A binder for this site on the bacterial HigB family toxin faces a mixed surface: strands carrying aromatic and aliphatic side chains, interspersed with charged ones. It has to cover the nonpolar parts while leaving nearby charges either paired or in water.

The target sequence is: MRVISEKTLRTFWERYPTAEKPLQAWLAEVKRAQWASPAQVKTRFPNASIIRDNRLVFDIGGTRFRLVVWINYTHQAIYVKWFGTHAEYDRIDVERVEP

The starting binder, a 94-residue minibinder, is: SLTIKDVFKEFDIPDPELYEYFLEQMYKELKEKSQEAIKSEEDYEDLVFFMFFVMEMIKEELKRRRPNTEEAKELIKKIVKEEVEEFFEDLLEQ

Here is the predicted structure of the unmutated complex.
Amino acid sequence: MRVISEKTLRTFWERYPTAEKPLQAWLAEVKRAQWASPAQVKTRFPNASIIRDNRLVFDIGGTRFRLVVWINYTHQAIYVKWFGTHAEYDRIDVERVEP
Amino acid sequence: SLTIKDVFKEFDIPDPELYEYFLEQMYKELKEKSQEAIKSEEDYEDLVFFMFFVMEMIKEELKRRRPNTEEAKELIKKIVKEEVEEFFEDLLEQ
């Protein structure tokens, strides 16, 4: 699947250097994937949380980080919307992660 | 395996007035930023997919909130401005 954008992920691990290896591993996995549903995502990433049909939260670096994404299964694209520590994630309204 | 042309075919907001307003706001916000931040074919393709995701966010919010036309335009303006600023902030930091 295409990740929008890989440059955005780079800014995340520049901000959080210990996230680099796990974000690169996630990116490599996603680039190879052809997920058609949230269920297929959870098969590969069992700890992923489904917020709405097309919004997911991944655990990155064990439990240290959260990556919030929007997925379009038809276009095979993932928009990376937000990244931060577990503590930062707990303070946001994930159902309302909007502009 | 969708192409960038296939993504462009999916650009649609059902209300034509709101669709035109969305395009005007995207052009307004992208006009100066894209020239400095878009340096490769990959950057351009990312921009097109980004615009598509912004449009889908807007469509979801219009469907959820069911705003009148003036409220919808304010929502479109806000979302486009905030998303474009965030997207190019990431790209320009390189």
């Amino acid at each position: 699947m295409r990740v929008i954008s890989e440059k955005t992920l780079r800014t995340f691990w520049e901000r959080y250097p210990t996230a680099e290896k796990p974000l690169q591993a996630w990116l490599a996995e996603v680039k190879r994937a052809q997920w058609a549903s949230p269920a297929q995502v959870k098969t590969r990433f069992p700890n992923a949380s489904i917020i709405r049909d097309n919004r997911l939260v991944f655990d990155i670096g064990g439990t240290r980080f959260r990556l919030v994404v929007w997925i379009n299964y038809t276009h095979q694209a993932i928009y990376v919307k937000w990244f931060g520590t577990h503590a930062e994630y707990d303070r946001i309204d994930v159902e309302r992660v909007e502009p | 395996s969708l192409t960038i042309k296939d993504v462009f075919k999916e650009f649609d907001i059902p209300d034509p007035e709101l669709y035109e307003y969305f395009l005007e706001q995207m052009y307004k916000e992208l006009k100066e930023k894209s020239q400095e931040a878009i340096k490769s074919e990959e950057d351009y393709e990312d921009l097109v997919f980004f615009m598509f995701f912004v449009m889908e966010m807007i469509k979801e919010e219009l469907k959820r909130r069911r705003p009148n036309t003036e409220e919808a335009k304010e929502l479109i303006k806000k979302i486009v401005k905030e998303e474009v600023e965030e997207f190019f902030e990431d790209l320009l930091e390189q």

Every structure and outcome here reflects a computer model's view of the interface, not a laboratory measurement. Each candidate is made from the running best, initially the starting binder, and compared with it.

## Candidate 1: L2V

Q: Would you expect L2V to help the binder engage the target?

A: No, predicted engagement seems unaffected. In a loop near the binder's N-terminus, Leu2 rests against target His75. The shorter valine keeps that contact and adds target Gln76, while binder Glu60 loses its salt bridge to target Arg52. Either aliphatic side chain appears adequate, and Leu2 stays.

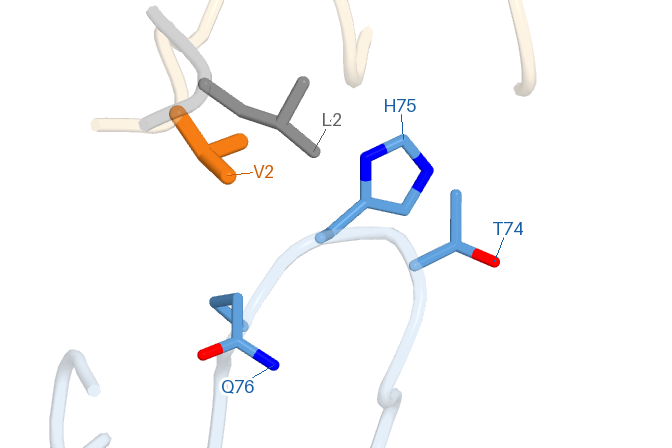
L2V near target Thr74, His75 and Gln76, with the old side chain gray, the new one orange and target residues blue. Throughout, dashed lines are the polar contacts of just the one model drawn; a bond that most other predictions lack is treated as absent in the text.

## Candidate 2: E82S

Q: Does E82S leave the binder binding better or worse than the running best?

A: Neither; predicted binding looks about equal. Binder Glu82, in helix 4, has no persistent contact with the target, and neither does serine. Its charge probably contributes little, and the mutation is not kept.

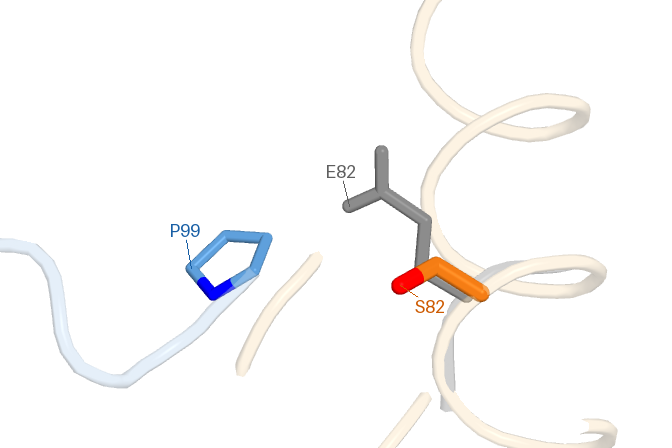
E82S with target Pro99.

## Candidate 3: E83N

Q: Does E83N weaken the interaction with the target?

A: No, the modelled interaction tightens, and this becomes the running best. In helix 4, binder Glu83 hydrogen-bonds to target Tyr79 and forms a salt bridge with target Lys81. The neutral asparagine holds neither steadily, and binder Glu86 also loses its bridge to Lys81. Binder Phe50 gains packing against target Ile4, but the contacts do not clearly explain the improvement.

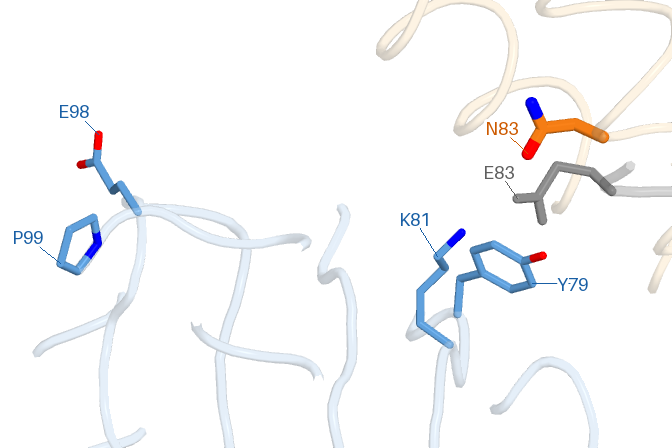
E83N with target Tyr79, Lys81, Glu98 and Pro99.

## Candidate 4: F53V

Q: Consider F53V. Does it raise, lower or preserve binding?

A: It is predicted to preserve it. Binder Phe53, in helix 3, spreads across target Ile4, Trp70, Ile71, Asn72, Ala77, Ile78 and Tyr79. Valine covers only Trp70, Ala77 and Tyr79. New contacts may compensate: the backbone of binder Phe52 hydrogen-bonds to target Asn72, and binder Glu61 reaches target Arg52 and Pro99. Phe53 stays.

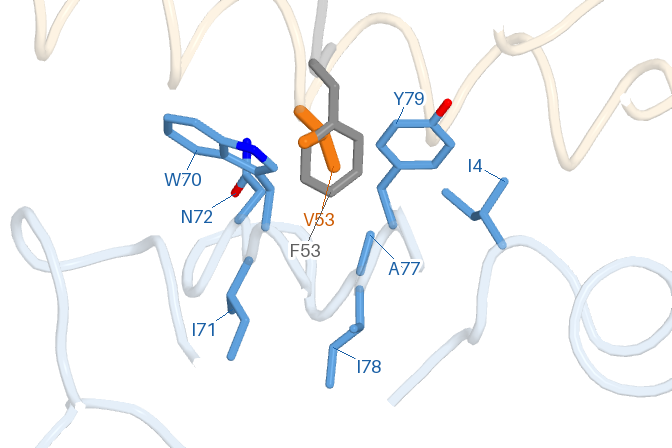
F53V with target Ile4, Trp70, Ile71, Asn72, Ala77, Ile78 and Tyr79.

## Candidate 5: E60S

Q: Is the E60S version a better binder than the running best?

A: No, they are computed to be on par. Binder Glu60, farther along helix 3, forms a salt bridge with target Arg52, whereas serine only grazes target Asp53. Binder Phe50 also slips off target Ile4. The bridge seems dispensable, perhaps because water competes for both charges. Glu60 remains in the running best.

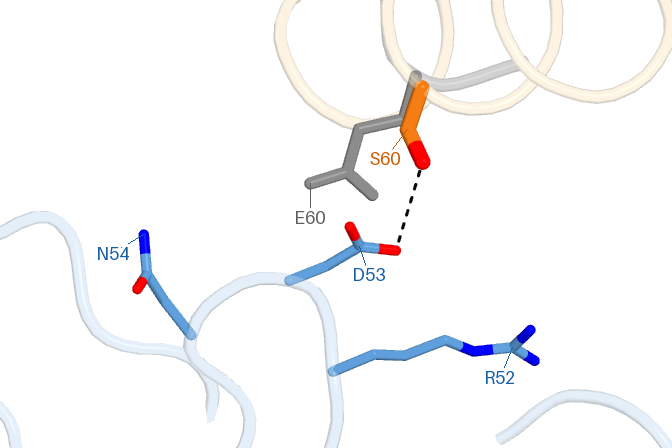
E60S with target Arg52, Asp53 and Asn54.

## Candidate 6: F52L

Q: Would you expect F52L to help the binder engage the target?

A: Yes, it is predicted to help, and it joins E83N in the running best. Leucine at this helix 3 position lies against target His75, as phenylalanine does. Elsewhere, binder Glu56 gains a hydrogen bond to target Asn72, and binder Asn83 gains one to target Lys81. The smaller side chain may let the helix settle into these polar contacts. That apparently outweighs binder Phe50 and Phe53 leaving target Ile4, and binder Arg64 approaching the similarly charged target Arg52.

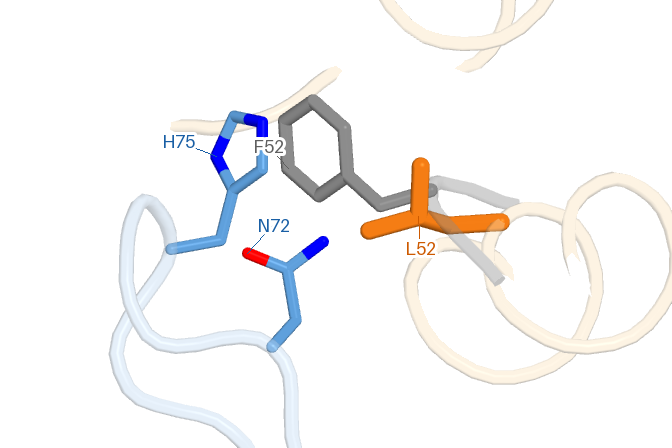
F52L with target Asn72 and His75.

## Candidate 7: E45D/M57F

Q: Does E45D/M57F leave the binder binding better or worse than the running best?

A: Worse, by prediction, so both helix 3 mutations are dropped. Binder Glu45 forms a salt bridge with target Arg2, which the shorter aspartate hardly reaches. Binder Met57 contacts target Trp70 and Tyr79, while phenylalanine keeps only Trp70. A rigid ring may fit here less well than a flexible chain, but the loss cannot be assigned to either mutation alone.

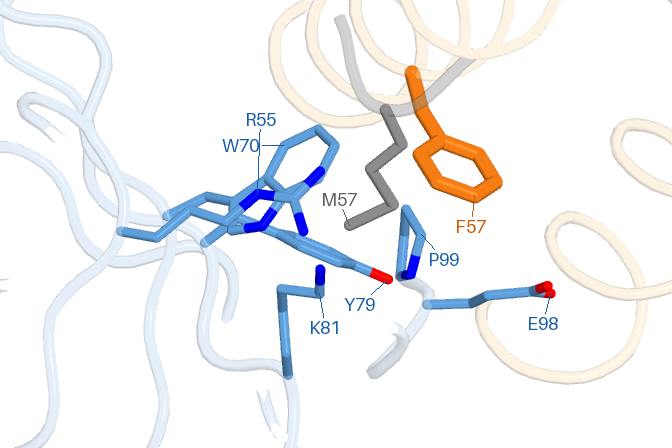
M57F with target Arg55, Trp70, Tyr79, Lys81, Glu98 and Pro99.

## Candidate 8: F53L

Q: Does F53L weaken the interaction with the target?

A: Yes, it weakens the modelled interaction, and Phe53 stays. Leucine retains target Trp70, Ile71, Asn72 and Tyr79 but gives up Ala77 and Ile78. Binder Phe49 trades target Ile4 for His75, and binder Met57 loses target Tyr79, although binder Asp46 and Glu60 pick up target Ile4 and Asn54, respectively. Since the smaller valine is tolerated on an earlier background, shape probably matters more than size.

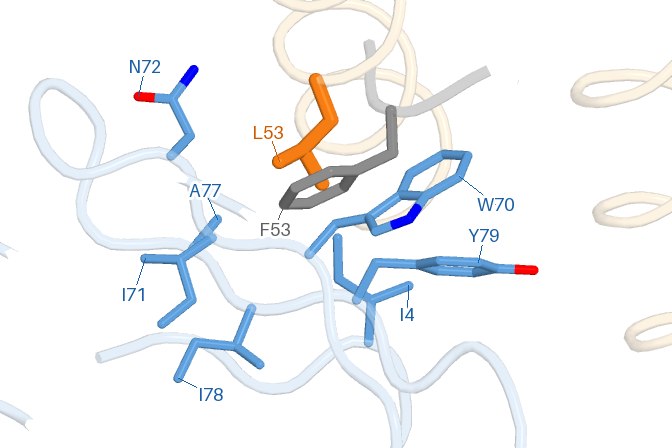
F53L with target Ile4, Trp70, Ile71, Asn72, Ala77, Ile78 and Tyr79.

## Candidate 9: F53I

Q: Consider F53I. Does it raise, lower or preserve binding?

A: Predicted binding is preserved, and the running best is unchanged. Isoleucine gives up target Ile71 and Asn72 but holds Trp70, Ala77, Ile78 and Tyr79. Binder Phe49 again shifts from target Ile4 to His75, binder Phe87 takes up Ile4, and binder Glu56 loses its bond to target Asn72. Like valine, isoleucine branches next to the backbone and keeps target Ala77 covered, which may be what separates both from leucine.

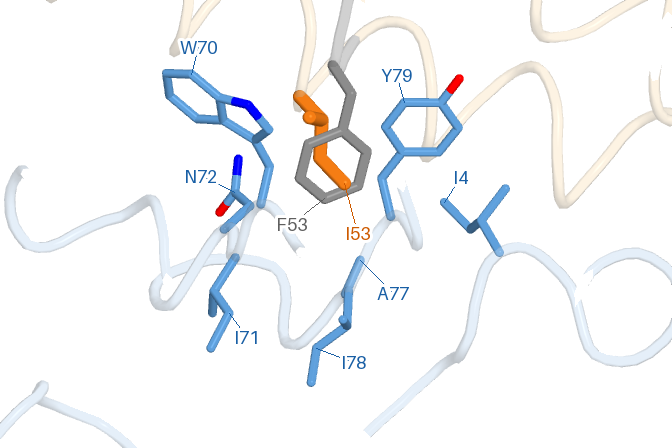
F53I with target Ile4, Trp70, Ile71, Asn72, Ala77, Ile78 and Tyr79.

## Candidate 10: E42D

Q: Is the E42D version a better binder than the running best?

A: No, the prediction puts them level. In helix 3, binder Glu42 makes a backbone hydrogen bond to target Arg2 and sits near the negative target Glu6. Aspartate keeps the bond, avoids Glu6 and adds a salt bridge to Arg2. This may add little because binder Glu45 and Asp46 already pair with that arginine. Glu42 stays.

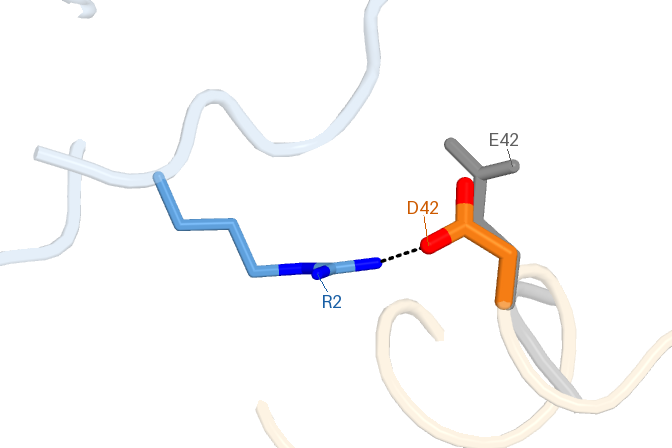
E42D with target Arg2.

## Candidate 11: N83E

Q: Would you expect N83E to help the binder engage the target?

A: No, modelled engagement looks unchanged, and Asn83 stays. By now binder Asn83 hydrogen-bonds to target Tyr79 and Lys81. Restoring glutamate keeps the first bond and turns the second into a salt bridge. At target His75, binder Leu2 gains contact as binder Glu10 loses a hydrogen bond. Asparagine's earlier advantage does not reappear with Leu52 present, so it may depend on context.

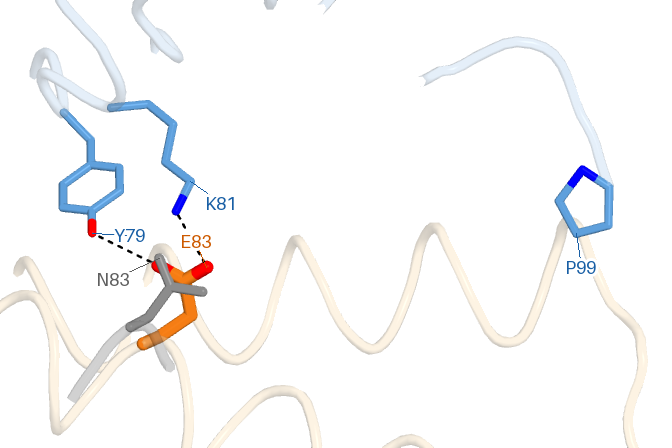
N83E with target Tyr79, Lys81 and Pro99.

## Candidate 12: E45K

Q: Does E45K leave the binder binding better or worse than the running best?

A: Neither; computed binding is about the same, and Glu45 stays. The charge reversal replaces a salt bridge to target Arg2 with simple packing. Binder Glu42 then forms its own bridge to Arg2, suggesting that neighboring acids can substitute for one another. Farther away, binder Glu60 loses its bridge to target Arg55, and binder Leu2 again replaces Glu10 at target His75.

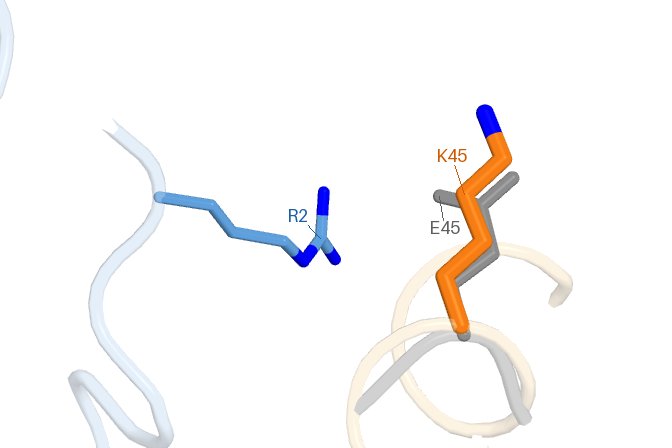
E45K with target Arg2.

## Candidate 13: E82L

Q: Does E82L weaken the interaction with the target?

A: No, the predicted interaction is essentially unaffected. Binder Glu82 now brushes target Pro99, and leucine only skims that residue and target Lys81. Binder Leu2 gains target His75, while binder Gln94 leaves target Lys7. With acidic, small polar and nonpolar side chains all faring alike, position 82 appears peripheral. The mutation is not kept.

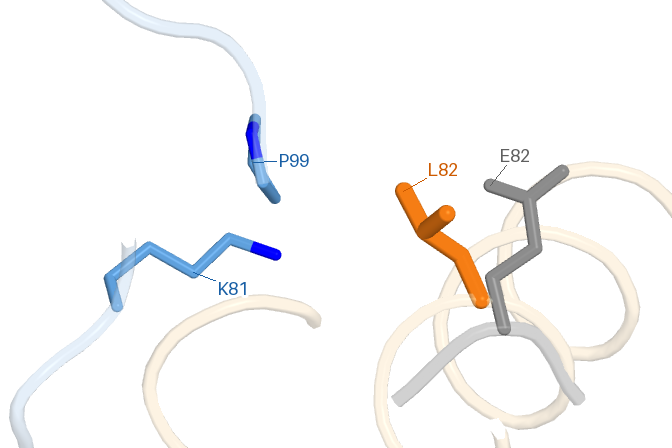
E82L with target Lys81 and Pro99.

## Candidate 14: E93Y

Q: Consider E93Y. Does it raise, lower or preserve binding?

A: In the model it preserves it, and Glu93 stays. Near the end of helix 4, binder Glu93 scarcely meets target Thr11. The larger tyrosine lies against target Thr11 and Glu14 and hydrogen-bonds to the latter, while binder Glu60 loses its bridge to target Arg55. The added contacts may be too exposed to contribute much.

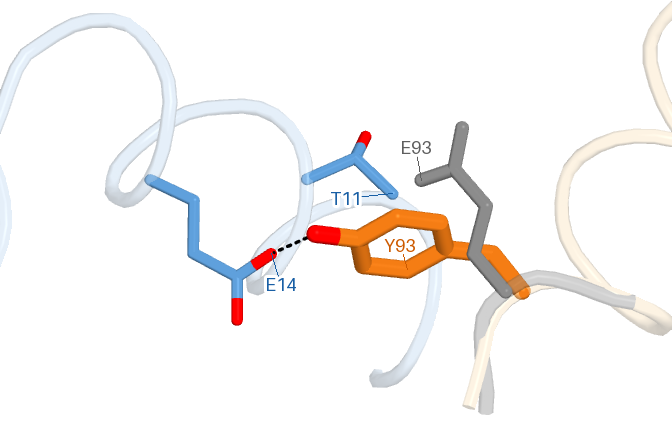
E93Y with target Thr11 and Glu14.

## Candidate 15: F53M/Q94N

Q: Is the F53M/Q94N version a better binder than the running best?

A: No, it is predicted to be a far poorer binder, and both mutations are discarded. Met53 keeps target Trp70, Ile78 and Tyr79 but loses Ile71, Asn72 and Ala77. At the binder's C-terminus, Gln94 contacts target Lys7 and Arg10 and hydrogen-bonds to Arg10. Asparagine still touches Arg10 but bonds to the Lys7 backbone instead. Binder Glu56 and Glu60 also lose their links to target Asn72 and Arg55, respectively. Losing Ala77 echoes F53L, though neither mutation is tested alone.

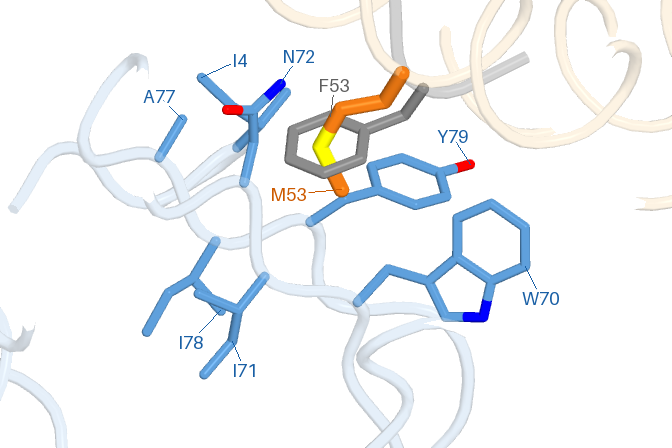
F53M with target Ile4, Trp70, Ile71, Asn72, Ala77, Ile78 and Tyr79.

## Candidate 16: F50M/E60S

Q: Would you expect F50M/E60S to help the binder engage the target?

A: Yes, the prediction is that it helps, and both mutations enter the running best. In helix 3, Met50 takes over from Phe50 against target Tyr79. Ser60 gives up glutamate's salt bridges to target Arg52 and Arg55, keeps contact with target Trp70, and now touches and hydrogen-bonds to target Asp53. Binder Asp46 gains packing against target Ile4, and binder Asn83 against target Tyr79.

Less bulk may allow a closer fit, and a hydroxyl suits an acidic neighbor. However, E60S alone is neutral on an earlier background and F50M is never tested alone, so the credit belongs to the pair.

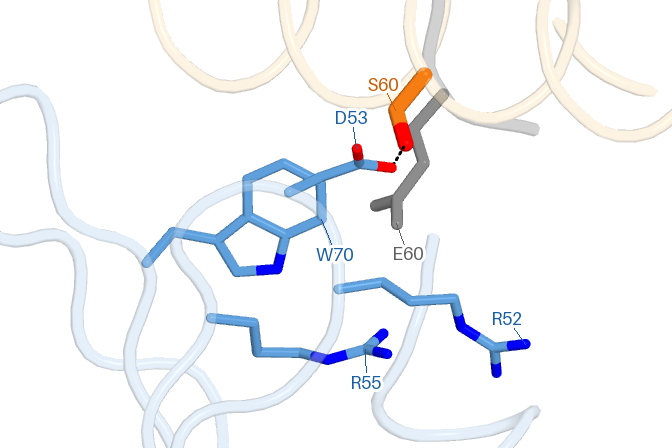
E60S with target Arg52, Asp53, Arg55 and Trp70.

## Candidate 17: M50L

Q: Does M50L leave the binder binding better or worse than the running best?

A: Neither; the two are predicted to bind about equally, and Met50 stays. Leucine contacts target Tyr79 as methionine does, although binder Met57 loses target Lys81 and binder Ser60 loses target Trp70. A medium-sized nonpolar side chain seems sufficient, with no special need for sulfur.

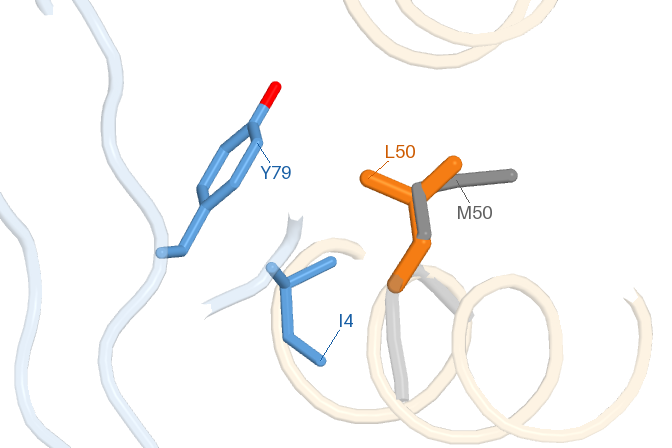
M50L with target Ile4 and Tyr79.

## Candidate 18: E93L

Q: Does E93L weaken the interaction with the target?

A: No, the computed interaction is essentially the same, and Glu93 stays. Leucine, like glutamate, only grazes target Thr11. Together with the tyrosine result, this suggests that binder position 93 contributes little.

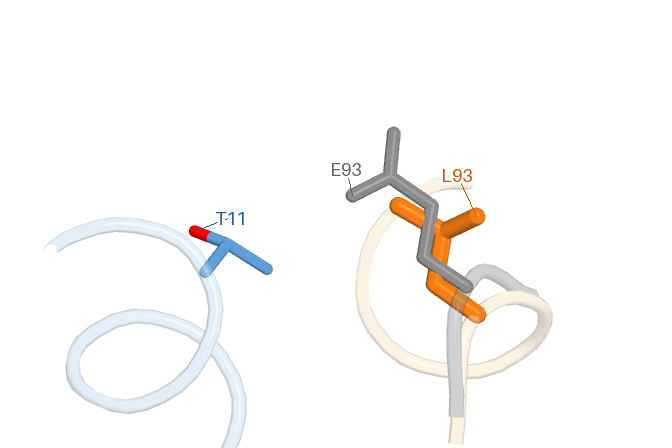
E93L with target Thr11.

## The resulting design

The best design overall is candidate 16, carrying F50M/F52L/E60S/E83N. It is predicted to bind far better than the starting binder, and its interface is modelled with confidence.

Its sequence is: SLTIKDVFKEFDIPDPELYEYFLEQMYKELKEKSQEAIKSEEDYEDLVFMMLFVMEMIKSELKRRRPNTEEAKELIKKIVKENVEEFFEDLLEQ

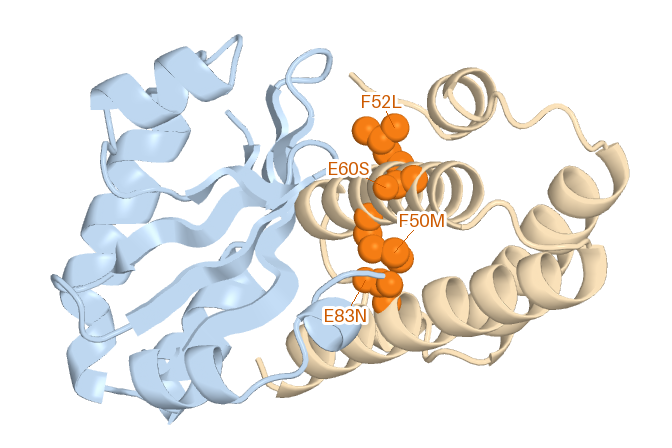
The whole final complex, with the target pale blue, the binder pale orange and side chains that differ from the start as orange spheres.

## What this target wants

The predictions favor a nonpolar face of binder helix 3 laid across the target's strands. Binder Phe49 covers target Arg2, Ile4 and Ala77, while binder Phe53 spans Trp70 to Asn72 and Ala77 to Tyr79. Isoleucine or valine is tolerated at position 53. Around this center, the favored binder side chains are methionine or leucine at 50 against target Tyr79, leucine at 52 against target His75, and methionine at 57 against target Trp70 and Tyr79.

Polar groups complete the modelled interface. Binder acids at 45 and 46 meet target Arg2, Asp43 meets target Lys7, and Glu56 bonds to target Asn72. Binder Ser60, favored together with Met50, bonds to target Asp53, and either asparagine or glutamate at 83 serves target Tyr79 and Lys81. Binder residues 90, 91 and 94 rest on the target helix running through Lys7 to Thr11.

The predictions argue against leucine at 53 and against the pairs E45D/M57F and, especially, F53M/Q94N. The substitutions tried at binder positions 2, 42, 82 and 93 bring no predicted gain, and an extra salt bridge or edge contact is not by itself a sign of a better design.